# Side-chain swaps in a nanobody designed against GreA

The target was the transcription elongation factor GreA from Betaproteobacteria.

Target sequence: MEGKLSAAQIIDPTQLDAGGKVVFGATVDLEDENSGDAVTYQIVGEDEADLKQGLINVSSPIARALIGKEEGDTAEVQAPGGVRRYEVVAVRYI

Starting nanobody, numbered sequentially along the chain: QVQLVESGGGLVQAGGSLRLSCTASGYTSSLYRRAWYRQAPGKERELVAAITRSGFTVYADSVKGRFTISRDNTKNTVSLQMDSLKPEDTAVYYCNARSYSYATGRIEDFWGQGTQVTVSS

Here is the predicted structure of the unmutated complex.
Amino acid sequence: MEGKLSAAQIIDPTQLDAGGKVVFGATVDLEDENSGDAVTYQIVGEDEADLKQGLINVSSPIARALIGKEEGDTAEVQAPGGVRRYEVVAVRYI
Amino acid sequence: QVQLVESGGGLVQAGGSLRLSCTASGYTSSLYRRAWYRQAPGKERELVAAITRSGFTVYADSVKGRFTISRDNTKNTVSLQMDSLKPEDTAVYYCNARSYSYATGRIEDFWGQGTQVTVSS
């Protein structure tokens, strides 16, 4: 038995103060800069993902583009119709 | 709360120009997207132009090359320069601003009362 299993890191979004940055567990309010359409996603693990409920996999292209961003930043995601540009409108940890 | 006041509408001949202005007052620090919409009689309200916090601009295809949106953050004013006006540009033009409220967790839209633009042939 290796000691690497002695503690698991559990991130509770309600207890995380990431200084306004998008991290795992964050809820992010986005706006498509071209259409003005708003969408809200929470970044979750693969087993929790459910796009209809706004839960995106942390490994997905859009989640990877959002990690590290702050309110006011632009996130660009490659999509079949070209690059989608989102403004990060708000970052919440709930 | 945010109040938006439009100005600059009126009657102009085809080929002419108008400059619309929209000044925001109240709690304006949370405004992140400013836009102009228009609504002609019998038609749905449509986006004309928008400008984001980062300065990215969007235009309806029907106005590209003729209209220019700009902003002056020191005066909390967004302007729409409308050149080469056509009769089909006739509409009520509405100023729009969006903000986010962390208290409510909601995106809020604010609208001006509208200003009439009439382009005669």

All structures and changes in binding reported here were computed, not measured.

## Contacts of the CDR loops

The first candidate carried Y102F in CDR3. Binder Tyr102 had lain against target Ala90 and Arg92 and formed hydrogen bonds with Glu71 and the backbone of Val91. Next to the starting design, the variant was predicted to bind far worse. It could not be placed reliably on the target. Phenylalanine is tyrosine without the hydroxyl, so the ring alone was apparently insufficient, and the hydroxyl probably helped anchor the loop. The starting design remained the parent sequence, the best design so far and the basis for the next swaps.

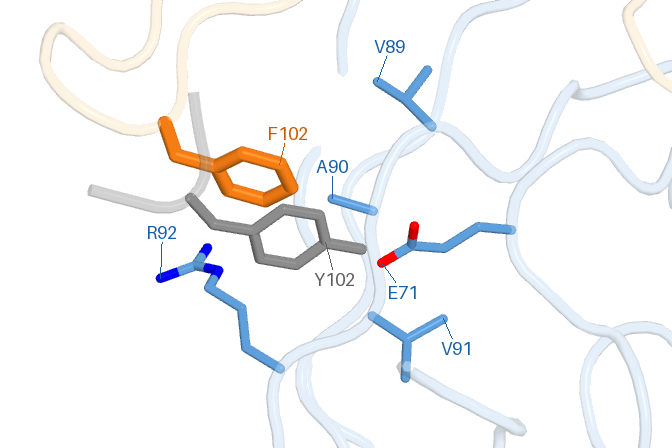
Y102F near target Glu71, Ala90, Val91 and Arg92, with the old side chain in gray, the new one in orange and target residues in blue. Dashes in these pictures mark polar contacts in a single prediction; the text goes by what most predictions agree on, which may be fewer bonds.

The next candidate combined R33N and F56N. Binder Arg33, in CDR1, had formed a salt bridge with target Glu31, while binder Phe56, in CDR2, had rested on target Glu33 and Asn34. The pair greatly weakened predicted binding and left no dependable model of the complex. Asparagine offers neither a positive charge nor a broad ring, and either loss could have been responsible.

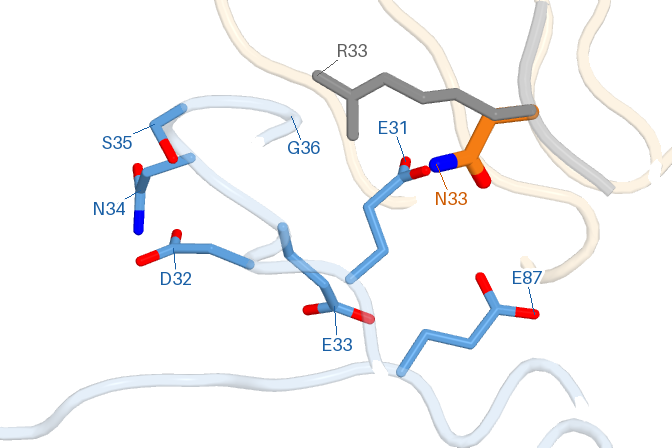
R33N superimposed on the parent's pose, near target Glu31, Glu33 and Gly36.

F56Y changed only the binder ring that lay on target Glu33 and Asn34. With the parent sequence as the point of comparison, the computed outcome was a gain. Tyr56 preserved that packing, extended it to target Arg85 and formed a hydrogen bond with Asn34. A ring with a polar tip probably suited this patch because it could both cover the side chains and bond to them. This candidate became the parent sequence.

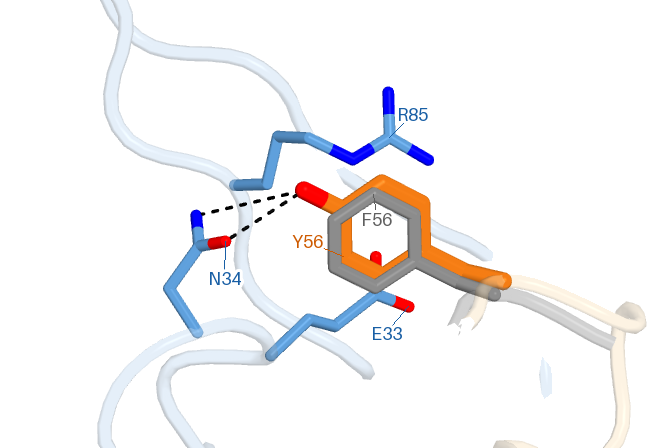
F56Y beside target Glu33, Asn34 and Arg85.

## Around target Glu31 and the neighbouring strands

Y32G and R98L were introduced together. Binder Tyr32, in CDR1, had been hydrogen-bonded to target Glu31 and packed against Glu31, Glu87 and Val89. Binder Arg98, in CDR3, had paired with the charge of Glu31 and donated a hydrogen bond to the backbone of target Gly36. With these swaps, the modelled complex seemed much more loosely bound, and its geometry was uncertain. Neither glycine nor leucine has a side chain that can bond to a carboxylate, so Glu31 had presumably lost much of its support.

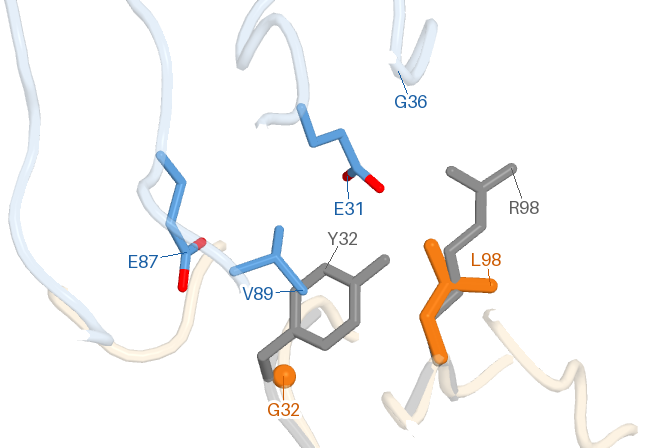
Y32G and R98L superimposed on the parent's pose, with target Glu31, Gly36, Glu87 and Val89.

Another candidate paired Y32N with S54F. In contrast to the well-engaged Tyr32, binder Ser54 in CDR2 had only grazed target Glu33, Gly72 and Thr74. The swaps were expected to weaken the complex severely, and no convincing binding mode emerged. Asparagine may have been too short to replace the tyrosine, or phenylalanine too bulky for the serine's place; this candidate could not distinguish the two.

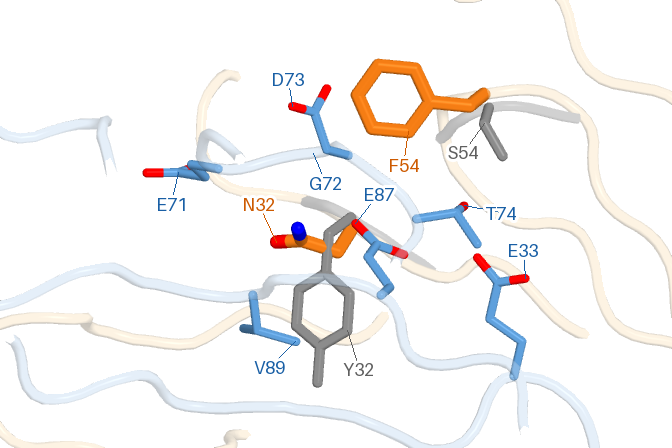
Y32N and S54F superimposed on the parent's pose, near target Glu33, Gly72, Glu87 and Val89.

R98H and Y102E both fell in CDR3, where binder Arg98 had held target Glu31 and Gly36, and binder Tyr102 had engaged target Glu71 and the stretch from Ala90 to Arg92. For predicted binding, the combination was strongly detrimental. His98 packed on Glu31 and hydrogen-bonded to it but made no salt bridge, and Glu102 had no lasting contact with the target. The salt bridges from binder Arg33 to Glu31 and from binder Arg53 to Glu71 also disappeared. New packing of binder Arg33 on target Gly36 and binder Ile107 on target Val89 evidently did not compensate. Removing a positive charge while adding a negative one was probably a poor match for so acidic a surface.

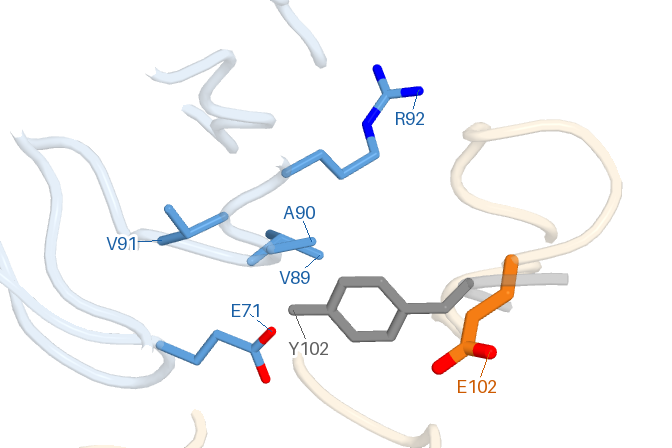
Y102E with target Glu71, Ala90, Val91 and Arg92.

R53Y was then tested with I107S. Binder Arg53, in CDR2, had formed salt bridges with target Glu71 and Glu87 and packed on the latter, whereas binder Ile107, in CDR3, had merely brushed target Glu31 and Ala38. Compared with the parent sequence, this variant was predicted to bind far worse. Its position on the target was unresolved. Loss of the charge between the glutamates was the more obvious explanation, although I107S could have contributed.

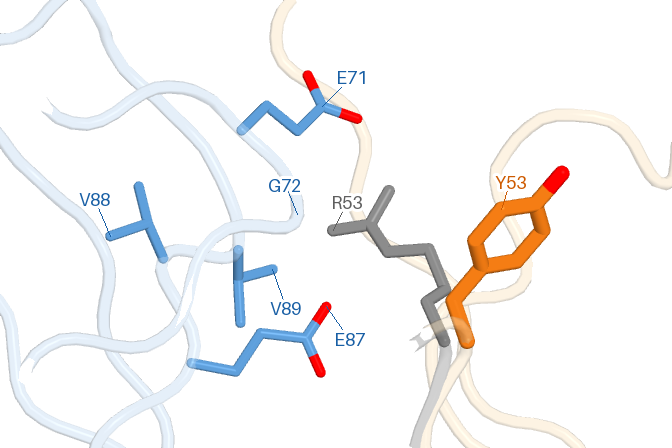
R53Y superimposed on the parent's pose, near target Glu71, Glu87 and Val89.

The following candidate contained Y56H and R98Q. These replaced the binder tyrosine that covered target Glu33, Asn34 and Arg85 and the binder arginine that held target Glu31 and Gly36. Together they sharply reduced predicted binding, yielding no trustworthy arrangement of the two proteins. Both new residues can form hydrogen bonds, but histidine is smaller than tyrosine and glutamine is uncharged, which suggested that polarity alone was not enough at one or both sites.

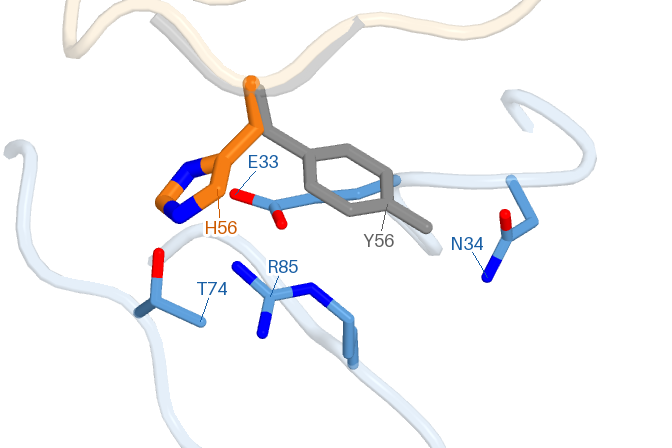
Y56H superimposed on the parent's pose, beside target Glu33, Asn34 and Arg85.

Y56D and Y100N exchanged two binder tyrosines at once. Tyr56 had lain on the target patch around Asn34, and Tyr100, in CDR3, had hydrogen-bonded to target Asp29 while packing on Asp29, Val89 and Ala90. The computed result relative to the parent sequence was a large loss, with no well-defined complex. Short polar side chains probably could not cover the same surface, and the aspartate may also have been repelled by target Glu33.

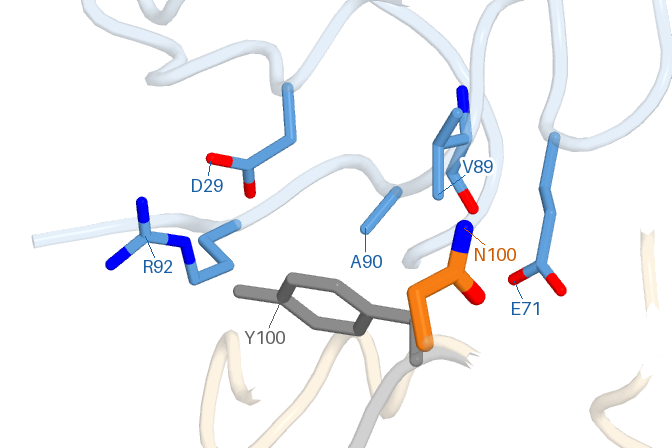
Y100N superimposed on the parent's pose, with target Asp29, Val89 and Ala90.

Y32N was next examined alone, replacing the binder ring that touched target Glu31, Glu87 and Val89. With this single swap, the predicted complex seemed far more loosely bound, and again the nanobody had no reliable placement. Y32N was therefore sufficient to account for the earlier result with S54F, whose own effect remained unknown. Asparagine probably lacked both the reach to bond to Glu31 and the surface to cover its neighbours.

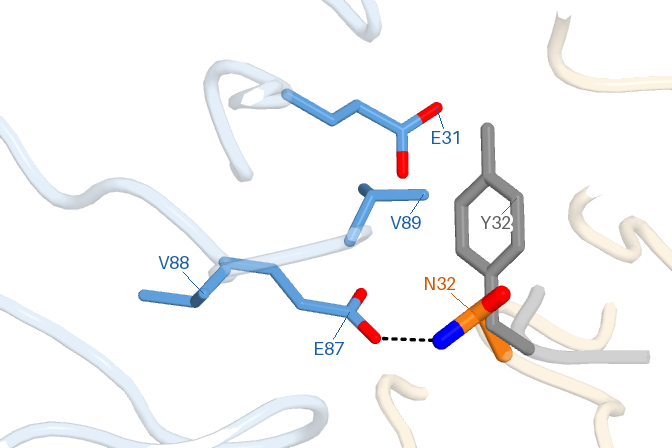
Y32N near target Glu31, Glu87 and Val89.

## The acidic patch and its margins

One candidate joined T52R in CDR2 to R98K in CDR3. Binder Thr52 had only packed on target Glu33, while binder Arg98 had bonded to target Glu31 and the Gly36 backbone. These swaps were expected to strengthen the complex. Arg52 formed salt bridges with target Glu31 and Glu87, packed on both as well as Glu33, and hydrogen-bonded to the backbone of target Asp32. Lys98 kept the salt bridge to Glu31 but not the bond to Gly36. Binder Arg53 gained packing on target Glu71 and Gly72, while binder Arg33 lost its salt bridge with Glu31. The contacts suggested that the long, cationic Arg52 had reached acidic groups inaccessible to threonine, though neither swap was tested alone. Both were carried into the new parent sequence.

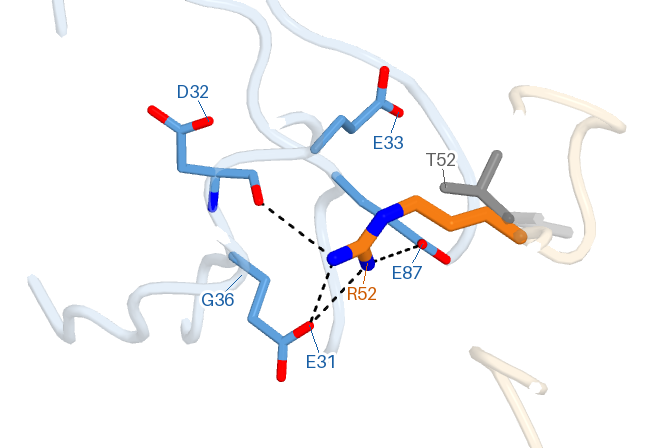
T52R among target Glu31, Asp32, Glu33 and Glu87.

R106E reversed the charge of a binder CDR3 residue that had no persistent contact with the target. For predicted binding, the swap was essentially neutral. Glu106 likewise stayed clear of the target, suggesting that charge mattered little away from direct partners. The parent sequence was retained.

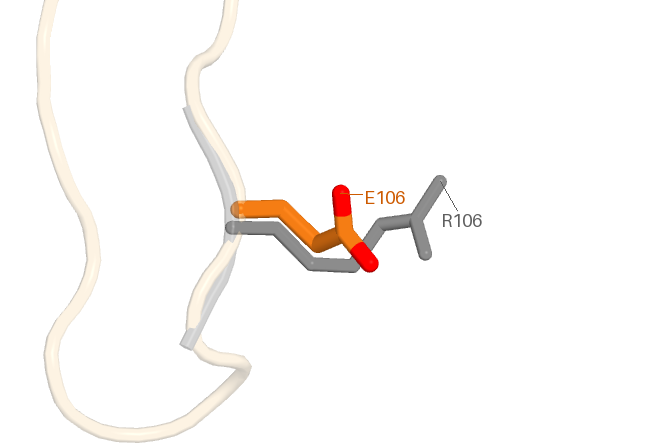
R106E, with no target residue close enough to be drawn.

Y32W and Y56V enlarged the binder ring on target Glu31, Glu87 and Val89 and removed the one on target Glu33, Asn34 and Arg85. Next to the parent sequence, the variant was predicted to bind far worse. No credible bound structure was obtained. Tryptophan may have fitted poorly in the tyrosine's space, and valine could supply neither a ring nor a side-chain hydrogen bond, but their effects could not be separated.

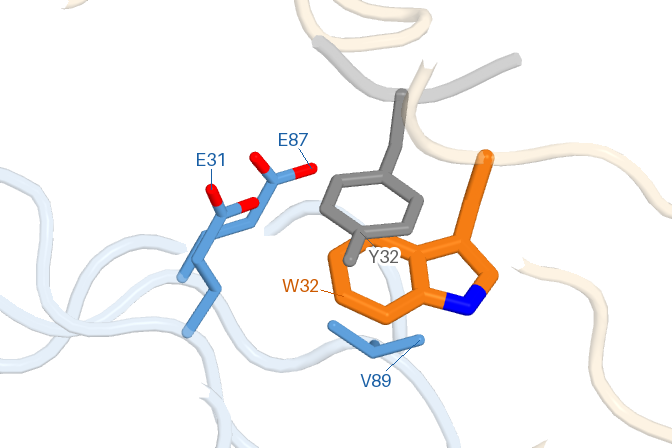
Y32W with target Glu31, Glu87 and Val89.

R52E and R53Y altered the adjacent arginines of CDR2. Binder Arg52 had bridged target Glu31 and Glu87. Binder Arg53 had bridged target Glu71 and Glu87, and in this parent also hydrogen-bonded to the backbone of target Val89. The swaps greatly weakened modelled binding and left the orientation of the nanobody in doubt. They removed both positive charges and set a carboxylate among the target's glutamates, probably turning attraction into repulsion.

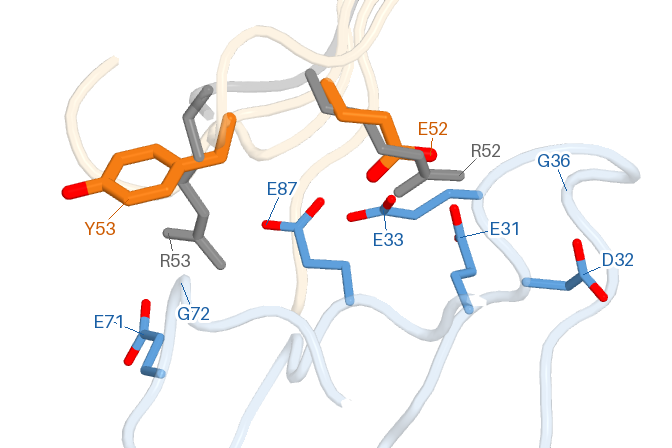
R52E and R53Y superimposed on the parent's pose, with target Glu31, Glu33, Glu71 and Glu87.

S54R placed a further arginine in CDR2, where binder Ser54 had made only glancing contact with target Glu33. Against the parent sequence, the predicted outcome was a loss. Arg54 nevertheless formed a salt bridge with target Asp73, packed on Gly72 and hydrogen-bonded to its backbone, so the contacts did not explain the result. One possibility was that immobilising a flexible side chain beside two other arginines cost more than the new bonds returned.

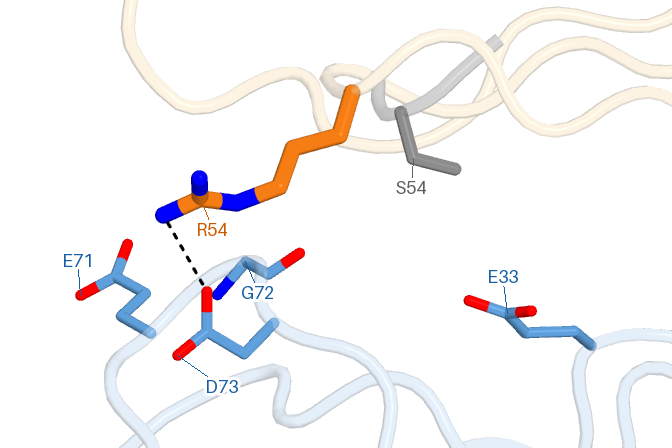
S54R near target Glu33, Gly72 and Asp73.

K98R was combined with T104L, both in CDR3. Binder Lys98 had formed a salt bridge with target Glu31, and binder Thr104 had not touched the target consistently. With these swaps, the modelled complex seemed more tightly bound. The restored Arg98 kept the salt bridge, packed on Glu31 and recovered the hydrogen bond to the target Gly36 backbone, although binder Arg53 no longer packed on target Glu71. Leu104 made no stable contact. Arginine's branched guanidinium group may have served Glu31 and Gly36 together better than lysine's amine, but an indirect effect of Leu104 on the loop could not be excluded. This candidate became the parent sequence.

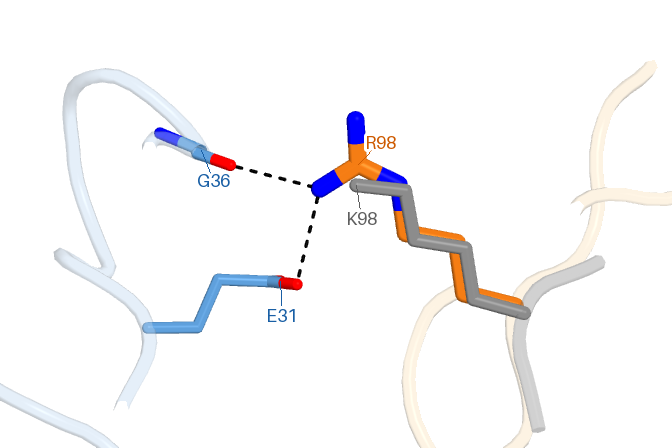
K98R with target Glu31 and Gly36.

R52F and I107T followed. Binder Arg52 had bonded to target Glu31, Glu87 and the Asp32 backbone, while binder Ile107 had lightly touched target Glu31, Ala38 and Val89. The pair was expected to weaken the complex greatly. Phe52 packed on target Glu31, Glu33 and Glu87 without any of the arginine's polar bonds, and Thr107 lost steady contact. The binder also lost Tyr32's packing on Glu87, Arg53's salt bridge to Glu87 and Arg98's bond to Gly36. In exchange, binder Arg33 regained its salt bridge to Glu31, and binder Ser54 hydrogen-bonded to target Glu33 and, backbone to backbone, to Gly72. Covering carboxylates with an uncharged ring was the likeliest cost, though I107T may have added to it.

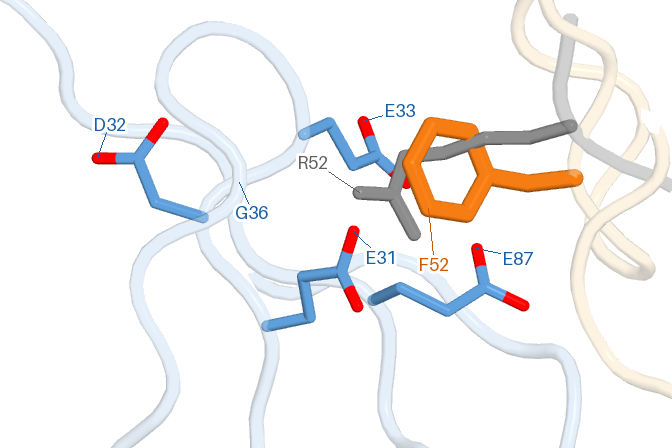
R52F among target Glu31, Asp32, Glu33 and Glu87.

Y32F and I107P removed the hydroxyl from the binder tyrosine bonded to target Glu31 and put proline in place of the lightly engaged Ile107. For computed binding, the pair was detrimental. Phe32 still packed on target Glu31, Glu87 and Val89 but lacked the hydrogen bond, and Pro107 only skimmed Glu31. Binder Arg52 shifted its packing from Glu31 to Glu87, and binder Tyr102 lost its bond to the target Val91 backbone. The penalty was smaller than for Y32N, suggesting that the ring did much of the work at position 32. The decline could have come from the missing hydroxyl or from proline reshaping CDR3.

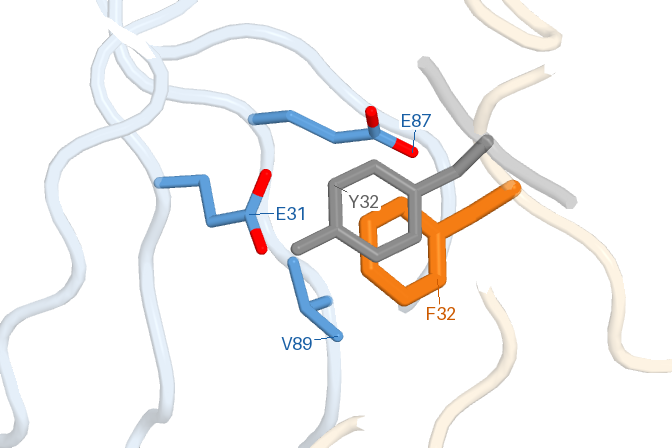
Y32F with target Glu31, Glu87 and Val89.

V58T changed a binder CDR2 residue that rested on target Asn34. Compared with the parent sequence, the variant was predicted to bind worse. Thr58 still packed on Asn34, so the contacts offered no explanation. Threonine resembles valine in shape, and its hydroxyl may have been partly shielded from water without finding a partner.

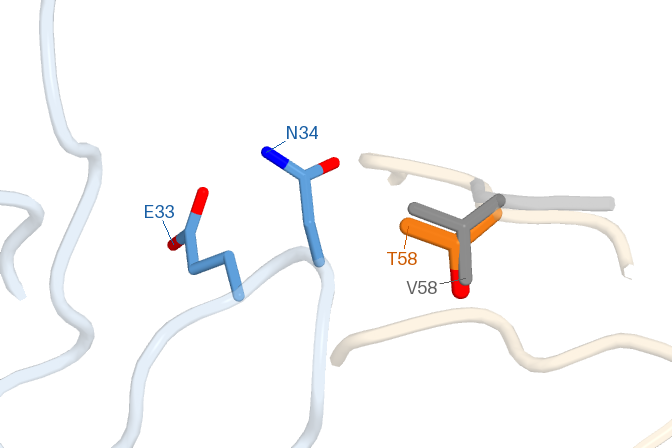
V58T beside target Glu33 and Asn34.

## The interface as a whole

The best design overall was the candidate produced by K98R and T104L. Because position 98 had returned to arginine, it differed from the starting nanobody only by T52R, F56Y and T104L. It was predicted to bind far better than the start, and its interface was modelled with confidence.

Final sequence: QVQLVESGGGLVQAGGSLRLSCTASGYTSSLYRRAWYRQAPGKERELVAAIRRSGYTVYADSVKGRFTISRDNTKNTVSLQMDSLKPEDTAVYYCNARSYSYALGRIEDFWGQGTQVTVSS

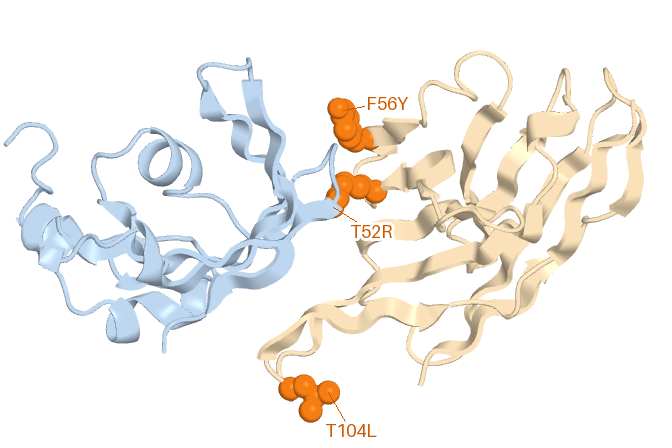
The final complex, with the target in pale blue, the binder in pale orange and side chains that differ from the start as orange spheres.

The predictions favoured long, positively charged side chains aimed at the target's glutamates. Binder Arg52 spanned Glu31 and Glu87, Arg53 spanned Glu71 and Glu87, and Arg98 linked Glu31 to the Gly36 backbone. Lysine was workable at position 98, whereas every candidate that removed the positive charge from one of these positions fared far worse, always in company with a second swap. The benefit appeared to depend on placement, since an arginine at 54 lowered predicted binding and the charge at 106 hardly mattered.

Around these charges, the predictions favoured tyrosines, which combine a packing surface with a hydrogen-bonding tip. Binder Tyr32 lay on target Glu31, Glu87 and Val89; Tyr56 on Glu33, Asn34 and Arg85; Tyr100 on Asp29, Val89 and Ala90, with hydrogen bonds to Asp29 and Arg92; and Tyr102 on Ala90 and Arg92, with hydrogen bonds to Glu71 and Val91. Single swaps supported tyrosine over phenylalanine at 56 and 102, and over asparagine at 32, while the evidence at 100 came only from a paired swap. The small serine was preferred to arginine at 54, and the nonpolar valine to threonine at 58. On this computed evidence, a binder should avoid shortening these tyrosines or removing their hydroxyls, neutralising the central arginines, and placing acidic side chains against the target's glutamates.